# Minibinder variants against a DUF2017 domain-containing protein

The target was a DUF2017 domain-containing protein from Actinomycetota.

Target sequence: MEIIKLEGGLLSINFDETEKELLNDLTQDLLVKLGNEDPQALIPRLFPDAILNEPDLDSEYRAMTAHQLENSHRKALEALNLLTSEKEISLDDLILVIKGLNIIRLELGEELDIDDDSQSPPADDSNHYRLWIVFQYLGQILSQCIEEFERNF

Starting binder: SKRRTVREAITDLRIVYRILKKKEKQGVDKEVVRPYYLQQGPAILTALNSKNEEAQEIAQKVLDQIEKLLQ

The two are predicted to dock like this:
């Protein structure tokens, strides 16, 4: 992936065909999960708990925020799916790309069982190793996008 | 529900911090800022409860920026 600054505050984000195919596949899989009747059960890391040791307050908080989170996640993923083929994007579009990449990375982190003690690639499962490579790749391009956004704000 | 890692919280808060900086330049209404505060609770608490200095620093920057915008 390559980011080029254009005139008028626009950007060009250049994904190759392999990257576009990967991002579109990951985005569509996650959009299907968000469309489930209980997306919080399928992708719980995208709907995290907020209030430790206060289960009634935490349940109320999650009930208040779940619909807004789902809509925000869907908007970002739909935008990322469209923006992978756009030649010119705005800084507002870059925010949506960043959000979409972060959402996908969070879901992969859950599948890989990434925690605060786990920093190494999985040893014994070639499918998990492939997912770990994708997870690292998404981290790299997410970091590039955040750094570009930070140069402007 | 699963908790996000400290690394994931840092990334979340970096993104939010820059969005809040953009909103500051645009002169946003206080009512636009409040939803960002509510949505960031999990990441802020994870970061502040960690022993990771980077996490604590970015969480404090986000809180300071929210406080500034709500004045």
């Amino acid at each position: 992936m390559e980011i080029i600054k254009l005139e008028g505050g626009l950007l060009s984000i250049n994904f190759d065909e392999t990257e576009k195919e990967l991002l579109n596949d990951l985005t569509q899989d996650l959009l299907v999960k968000l469309g489930n009747e209980d997306p919080q059960a399928l992708i719980p890391r995208l709907f995290p708990d907020a209030i430790l040791n206060e289960p009634d307050l935490d349940s109320e908080y999650r009930a208040m925020t779940a619909h807004q989170l789902e809509n925000s996640h869907r908007k970002a993923l739909e935008a990322l799916n469209l923006l992978t083929s756009e030649k010119e994007i705005s800084l507002d579009d870059l925010i949506l790309v960043i959000k979409g990449l972060n959402i996908i990375r969070l879901e992969l982190g859950e599948e890989l069982d990434i925690d605060d003690d786990s920093q190494s690639p999985p040893a014994d499962d070639s499918n998990h190793y492939r997912l770990w490579i994708v997870f690292q790749y998404l981290g790299q391009i997410l970091s590039q996008c955040i750094e570009e956004f930070e140069r402007n704000f | 529900s699963k908790r996000r890692t400290v690394r994931e919280a840092i990334t979340d808060l970096r993104i939010v911090y820059r969005i809040l900086k953009k909103k500051e330049k645009q002169g946003v209404d206080k009512e636009v800022v409040r939803p960002y505060y509510l949505q960031q609770g999990p990441a802020i608490l994870t970061a502040l409860n960690s022993k990771n200095e980077e996490a604590q620093e970015i969480a404090q920057k986000v809180l300071d920026q929210i406080e500034k915008l709500l004045q």

All structures, and all gains, losses and ties in binding, were computed rather than measured.

## The binder's first helix and its flanks

Design 1 carried Ser1→Trp + Arg14→Ala. Ser1, in the binder's N-terminal loop, had grazed target Pro44 and Asp49, while Arg14, in helix 1, had formed a salt bridge with target Glu150. The mutant was predicted to bind far less avidly than the starting binder, which remained the running best. It could not be placed reliably on the target, so no contacts explained the loss.

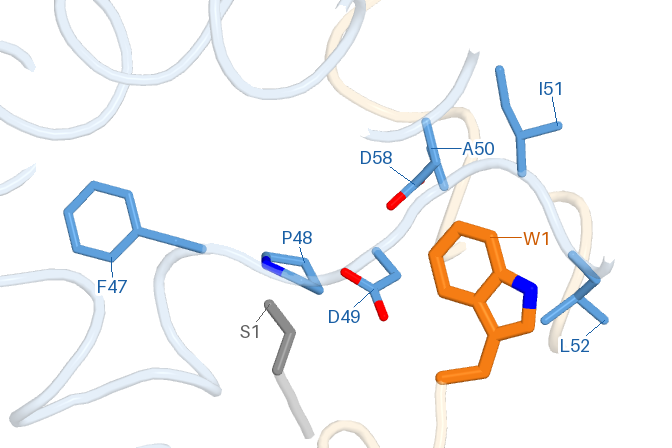
Ser1→Trp, overlaid on the earlier pose near target residues Phe47 to Leu52, with the old side chain gray, the new one orange and target residues blue. Here and below, any dashes link polar atoms that lie close in one sampled model; the text follows the consensus of the predictions, so the two can differ.

Design 2 combined Arg18→Met + Pro42→Leu. Arg18, in helix 1, had bridged to target Glu150 and touched Phe149 and the Phe153 backbone. Pro42, in helix 2, had rested on target Pro48, Asp49, Ala50 and Tyr61. With these mutations the binder was expected to bind about as before, and neither was kept. Met18 lay against target Ile98, Ile146 and Phe149, and Leu42 against target Asp49 and Leu52. The new hydrophobic contacts may have been offset by packing lost at binder Ile15, Ile19 and Lys22.

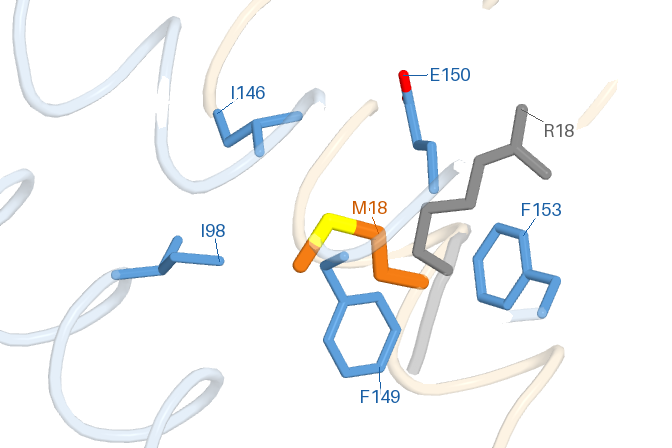
Arg18→Met with target Ile98, Ile146, Phe149, Glu150 and Phe153.

Design 3 made Lys22→Tyr in helix 1. The lysine had paired with target Asp92 and lain along Ile95, Phe149 and Phe153. The prediction placed it far above the running best, which it replaced. Tyr22 kept those hydrophobic neighbors, added target Leu91 and hydrogen-bonded to Asp92. Its ring probably filled this patch more fully while still offering the acid a polar partner. The gain came despite the loss of binder Arg14's salt bridge.

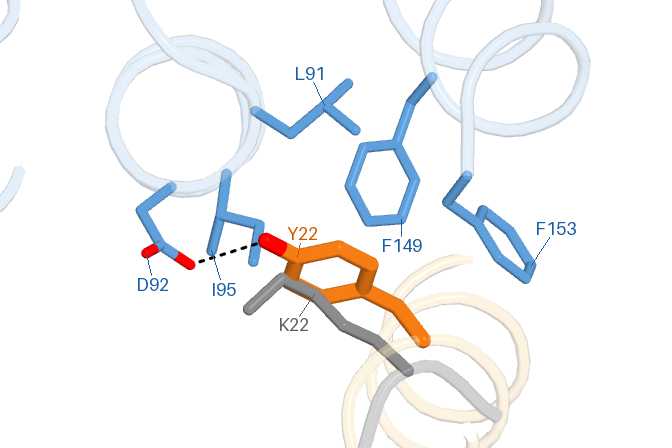
Lys22→Tyr with target Leu91, Asp92, Ile95, Phe149 and Phe153.

Design 4 introduced Arg18→Tyr + Lys21→Glu. Arg18 had contacted target Ile146 and Phe149 and bridged to Glu150, and Lys21 had leaned on target Phe153. The mutant was modelled as binding far less avidly and was dropped. Tyr18 retained the packing, reached target Phe153 and traded the salt bridge for a hydrogen bond, while Glu21 still touched that phenylalanine. Removing two positive charges and adding a negative one may have suited this acidic target poorly.

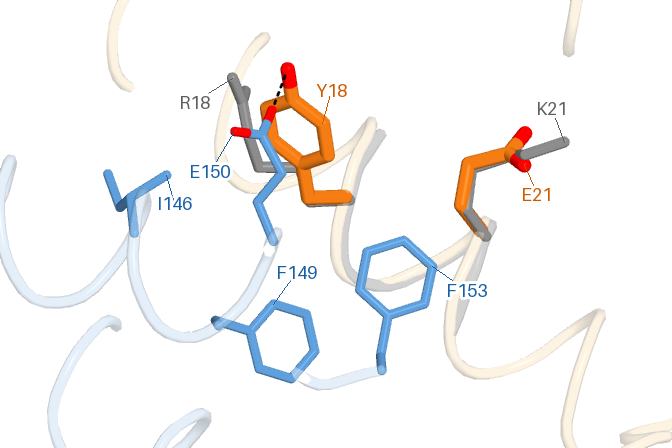
Arg18→Tyr + Lys21→Glu with target Ile146, Phe149, Glu150 and Phe153.

## Around target Arg45 and Tyr61

Design 5 carried Glu8→Tyr + Gln40→Phe. Glu8, early in helix 1, had formed a salt bridge with target Arg45 and touched Leu106. Binder Gln40, in helix 2, had only brushed target Tyr61. Given this pair, the binder was expected to bind far worse, and the running best stood. No dependable pose emerged. Losing the salt bridge was a plausible cause, but the two mutations could not be separated.

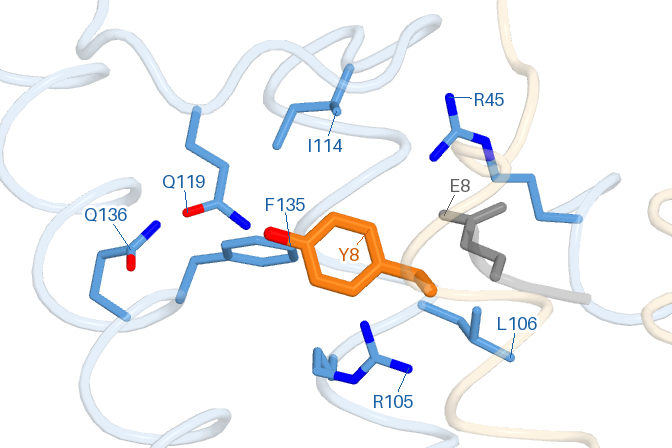
Glu8→Tyr with target residues including Arg45, Arg105 and Leu106.

Design 6 combined Lys2→Arg + Gly41→Leu. Lys2, in the loop, had no lasting partner, and Gly41, in helix 2, had made a backbone hydrogen bond to target Tyr61. The calculation ranked the pair above the running best, and both were carried forward. Arg2 hydrogen-bonded to the target backbone at Gln40, Phe47 and Asp49 and lay against Pro44 and the like-charged Arg62. Leu41 rested on target Tyr61. A better-anchored loop, more cover for that aromatic ring, or both could have helped.

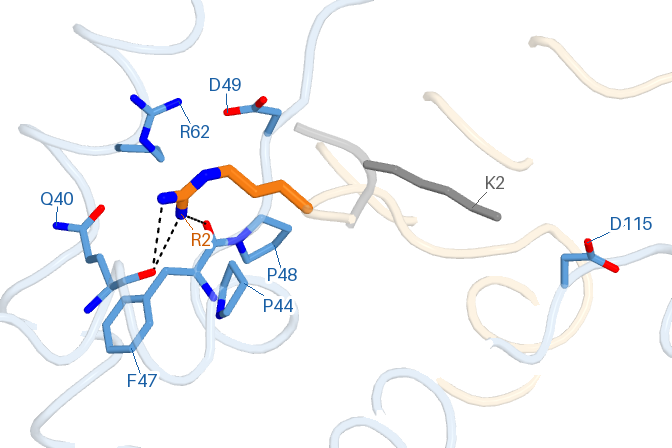
Lys2→Arg with target residues including Gln40, Pro44, Phe47, Asp49 and Arg62.

## The N-terminal loop and the face of helix 1

Design 7 introduced Arg4→Leu + Arg18→Leu. Arg4 had hydrogen-bonded to the backbone of target Arg45 and touched Pro48 and Leu106. Arg18 had bridged to target Glu150 and contacted Phe149 and Phe153. The mutant was predicted to bind more avidly and became the running best. Leu4 sat against target Arg45 and Pro48, and Leu18 kept its neighbors without the salt bridge. Binder Arg2 exchanged two hydrogen bonds for a salt bridge with target Asp49. One or both mutated sites apparently suited a nonpolar side chain.

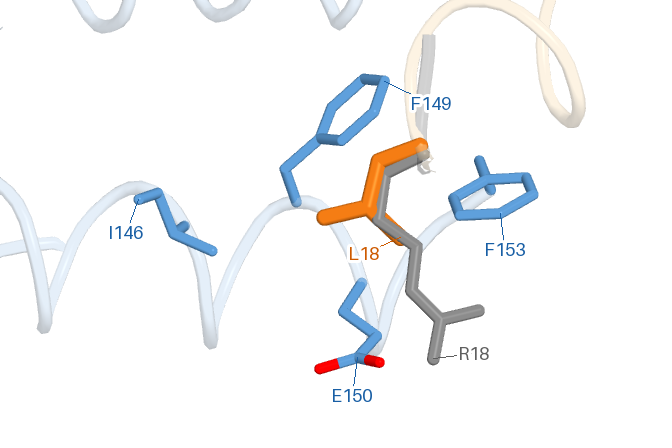
Arg18→Leu with target Ile146, Phe149, Glu150 and Phe153.

Design 8 reversed two charges with Glu8→Lys + Arg14→Glu. Glu8 had paired with target Arg45, whereas Arg14 by then only skimmed target Ile146. So altered, the binder was expected to bind far worse, and both were discarded. Lys8 hydrogen-bonded to target Asn102, Glu14 found no steady partner, and binder Ser1, Arg3 and Val6 lost backbone hydrogen bonds. A positive charge near target Arg45 may have unsettled the loop, although Glu14 could also have contributed.

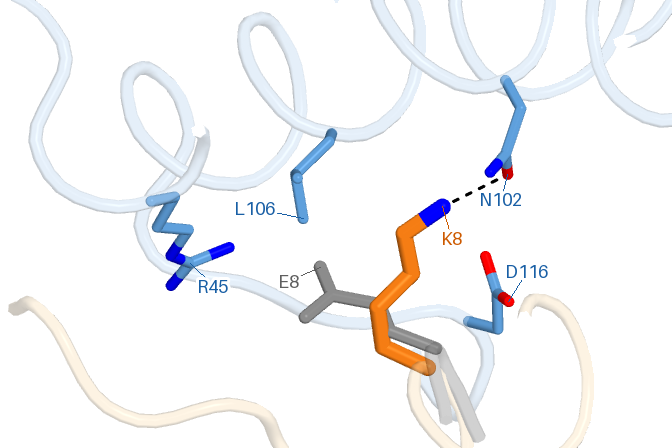
Glu8→Lys with target Arg45, Asn102, Leu106 and Asp116.

Design 9 carried Leu4→Tyr + Val6→Tyr. Leu4 had touched target Arg45 and Pro48, and Val6 had held target Asp116 by packing and a backbone hydrogen bond. The prediction put the pair level with the running best, so it was not adopted. Tyr4 additionally reached target Leu106, and Tyr6 repeated valine's contacts. The larger rings seemed to fit without adding much.

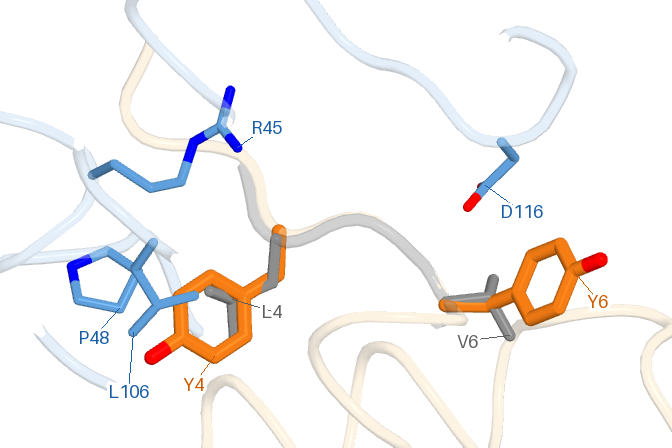
Leu4→Tyr + Val6→Tyr with target Arg45, Pro48, Leu106 and Asp116.

Design 10 combined Leu4→Gln + Tyr22→Asn, replacing the leucine on target Arg45 and Pro48 and the ring in the patch around target Ile95. The mutant was computed to bind less avidly and was set aside. Gln4 touched only target Pro48. Asn22 still hydrogen-bonded to target Asp92 but no longer packed against it or Leu91, suggesting that the hydrogen bond could not stand in for the ring's bulk. Gln4 may have shared the cost.

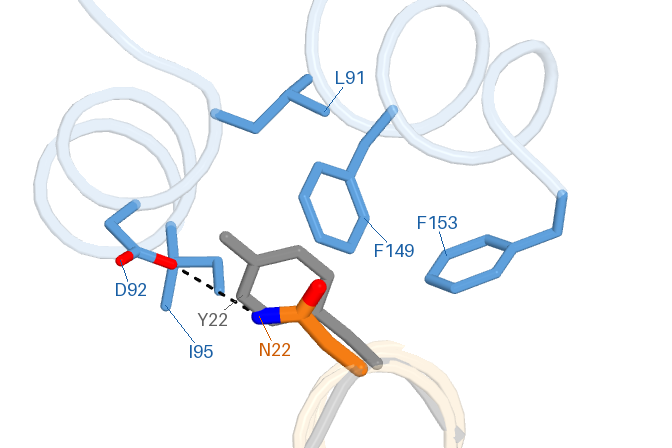
Tyr22→Asn with target Leu91, Asp92, Ile95, Phe149 and Phe153.

## Helix 2 and the loop around target Pro48

Design 11 made Leu41→Phe, where the leucine had rested on target Tyr61. With phenylalanine the binder was expected to bind no differently, and leucine stayed. Phe41 met the same tyrosine, so either hydrophobic side chain appeared sufficient.

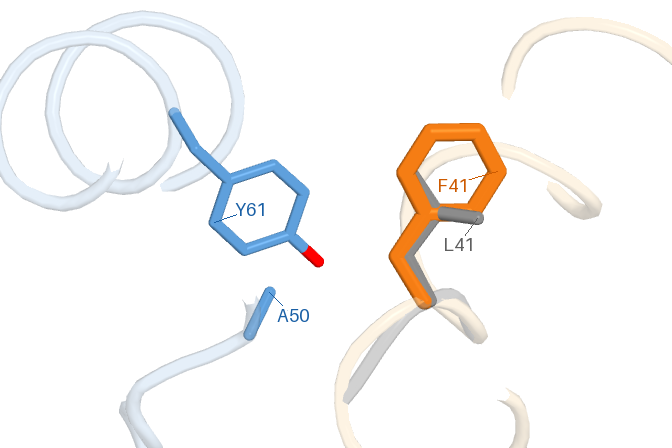
Leu41→Phe with target Ala50 and Tyr61.

Design 12 made Leu4→Met at the loop's contact with target Arg45 and Pro48. Modelling placed it alongside the running best, which was retained. Met4 packed only against target Pro48, suggesting that this position tolerated nonpolar side chains of different shapes.

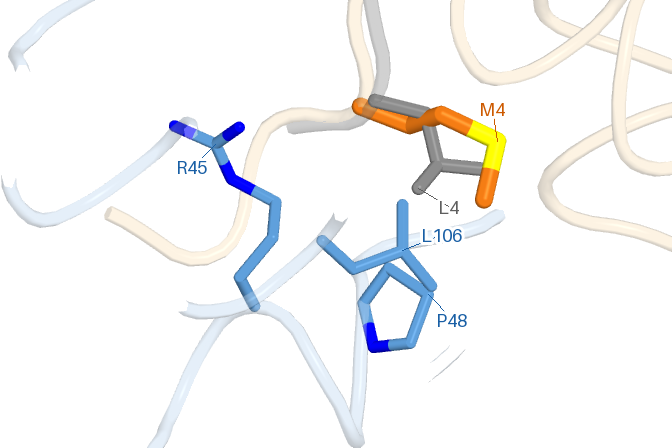
Leu4→Met with target Arg45, Pro48 and Leu106.

Design 13 introduced Arg2→Leu + Glu8→Tyr. The old residues had formed salt bridges with target Asp49 and Arg45, respectively. The mutant was predicted to bind less avidly and was not kept. Leu2 preserved backbone bonding to target Asp49 and touched Pro44 and Arg45, while Tyr8 hydrogen-bonded to target Asn102 and lay against Leu106. These contacts probably failed to repay the loss of both salt bridges and binder Ser1's hydrogen bonds.

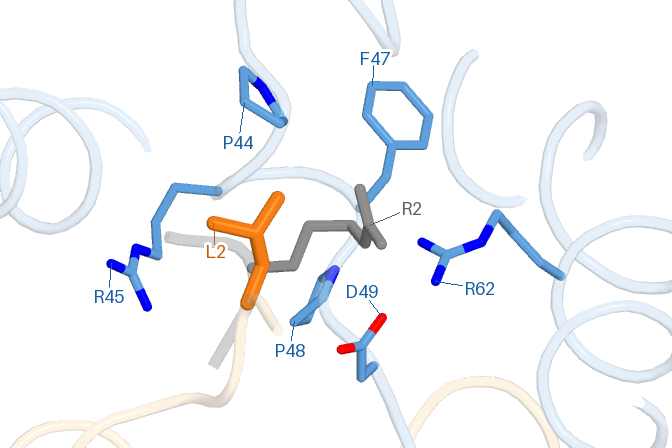
Arg2→Leu with target residues including Pro44, Arg45, Asp49 and Arg62.

Design 14 changed helix 2 with Gln39→Met + Leu45→Ile. Gln39 had made glancing contact with target Tyr61, Gln68, Leu69 and Ser72, and Leu45 had touched target Ala50. Given both, the binder was expected to bind much the same, and neither was adopted. Met39 settled on target Gln68 and Leu69, and Ile45 stayed on target Ala50. The added packing was perhaps too peripheral to matter.

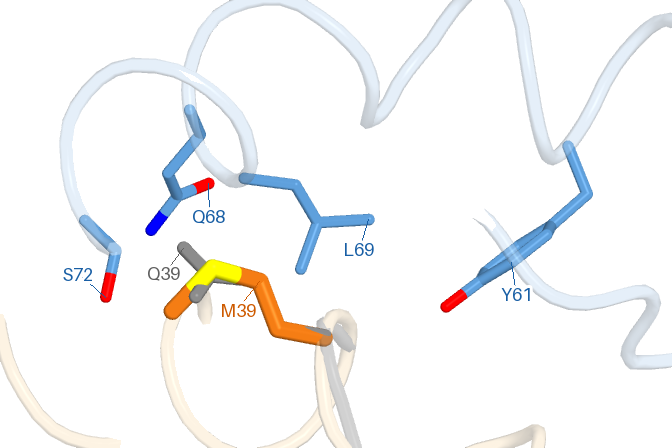
Gln39→Met with target Tyr61, Gln68, Leu69 and Ser72.

## The middle of helix 1 and the N-terminus

Design 15 carried Asp12→Glu + Leu18→Phe. Asp12 had hydrogen-bonded to target Asn102, and Leu18 had lain on target Phe149, Glu150 and Phe153. The calculation put the pair level with the running best, which stayed. Both new residues kept the same partners, consistent with each preserving the chemistry its site needed.

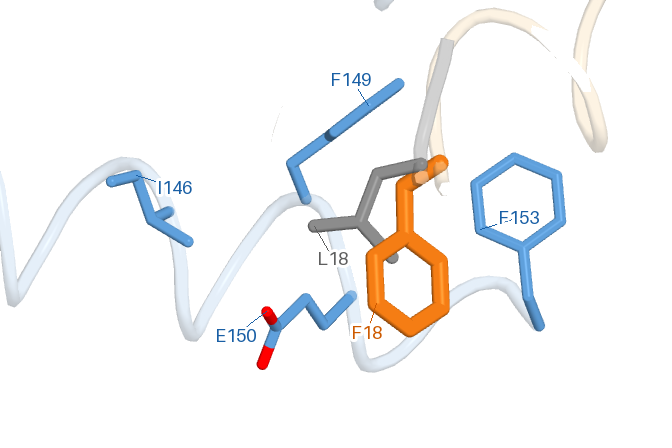
Leu18→Phe with target Ile146, Phe149, Glu150 and Phe153.

Design 16 combined Arg2→Glu + Ile15→Val. Arg2 had paired with target Asp49, and Ile15 had nestled among target Ile98, Asn102 and Ile146. The mutant was predicted to bind less avidly and was dropped. Glu2 bridged to target Arg45 but sat near the like-charged Glu110, and binder Ser1 and Arg3 lost backbone hydrogen bonds. Val15 reached only target Ile98. A disturbed loop, thinner packing, or both may have been responsible.

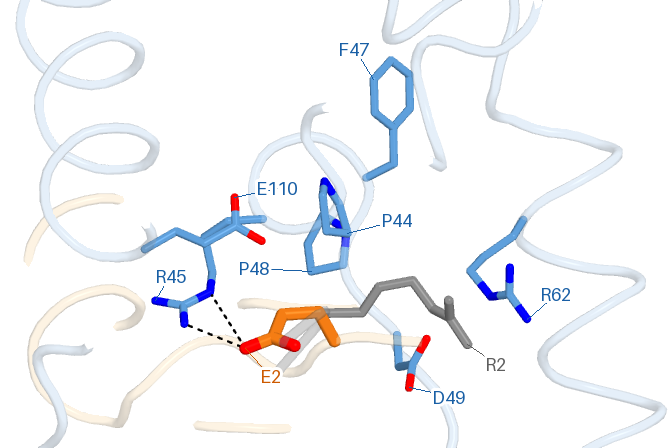
Arg2→Glu with target residues including Pro44, Arg45, Asp49 and Glu110.

## The whole interface

The best overall was design 7, which carried Lys2→Arg + Arg4→Leu + Arg18→Leu + Lys22→Tyr + Gly41→Leu. It had a confidently modelled interface and was predicted to bind far better than the start.

Final sequence: SRRLTVREAITDLRIVYLILKYKEKQGVDKEVVRPYYLQQLPAILTALNSKNEEAQEIAQKVLDQIEKLLQ

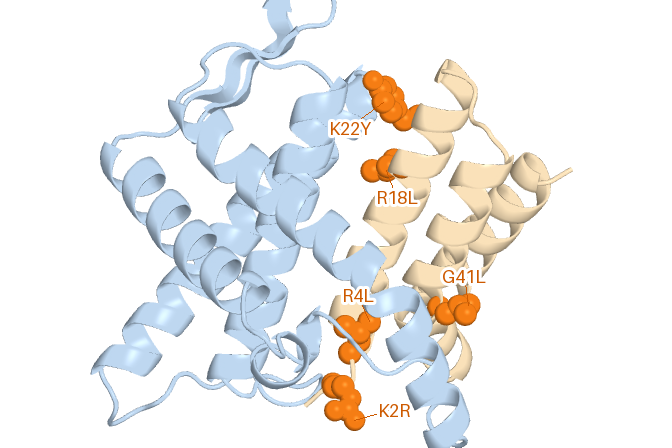
The final complex, with the target pale blue, the binder pale orange and side chains that differ from the start as orange spheres.

The predictions favored a binder whose first helix laid Ile15, Leu18, Ile19 and Tyr22 across target Ile95, Ile98, Ile146, Phe149 and Phe153. Tyr22, a large ring with a hydroxyl for target Asp92, was the only gain traced to a single mutation. Toward the N-terminus they favored Arg2 facing target Asp49, Glu8 facing target Arg45 and either acid at position 12 facing target Asn102, with backbone hydrogen bonds holding the loop. Binder positions 4, 18 and 41 accepted several largely hydrophobic side chains, though none outdid leucine.

The predictions disfavored designs that replaced binder Glu8 or Arg14, removed the positive charge at position 2, shrank Ile15 or Tyr22, or combined Tyr18 with Glu21. Each of those losses came from a double mutant, so the share of each mutation remained uncertain.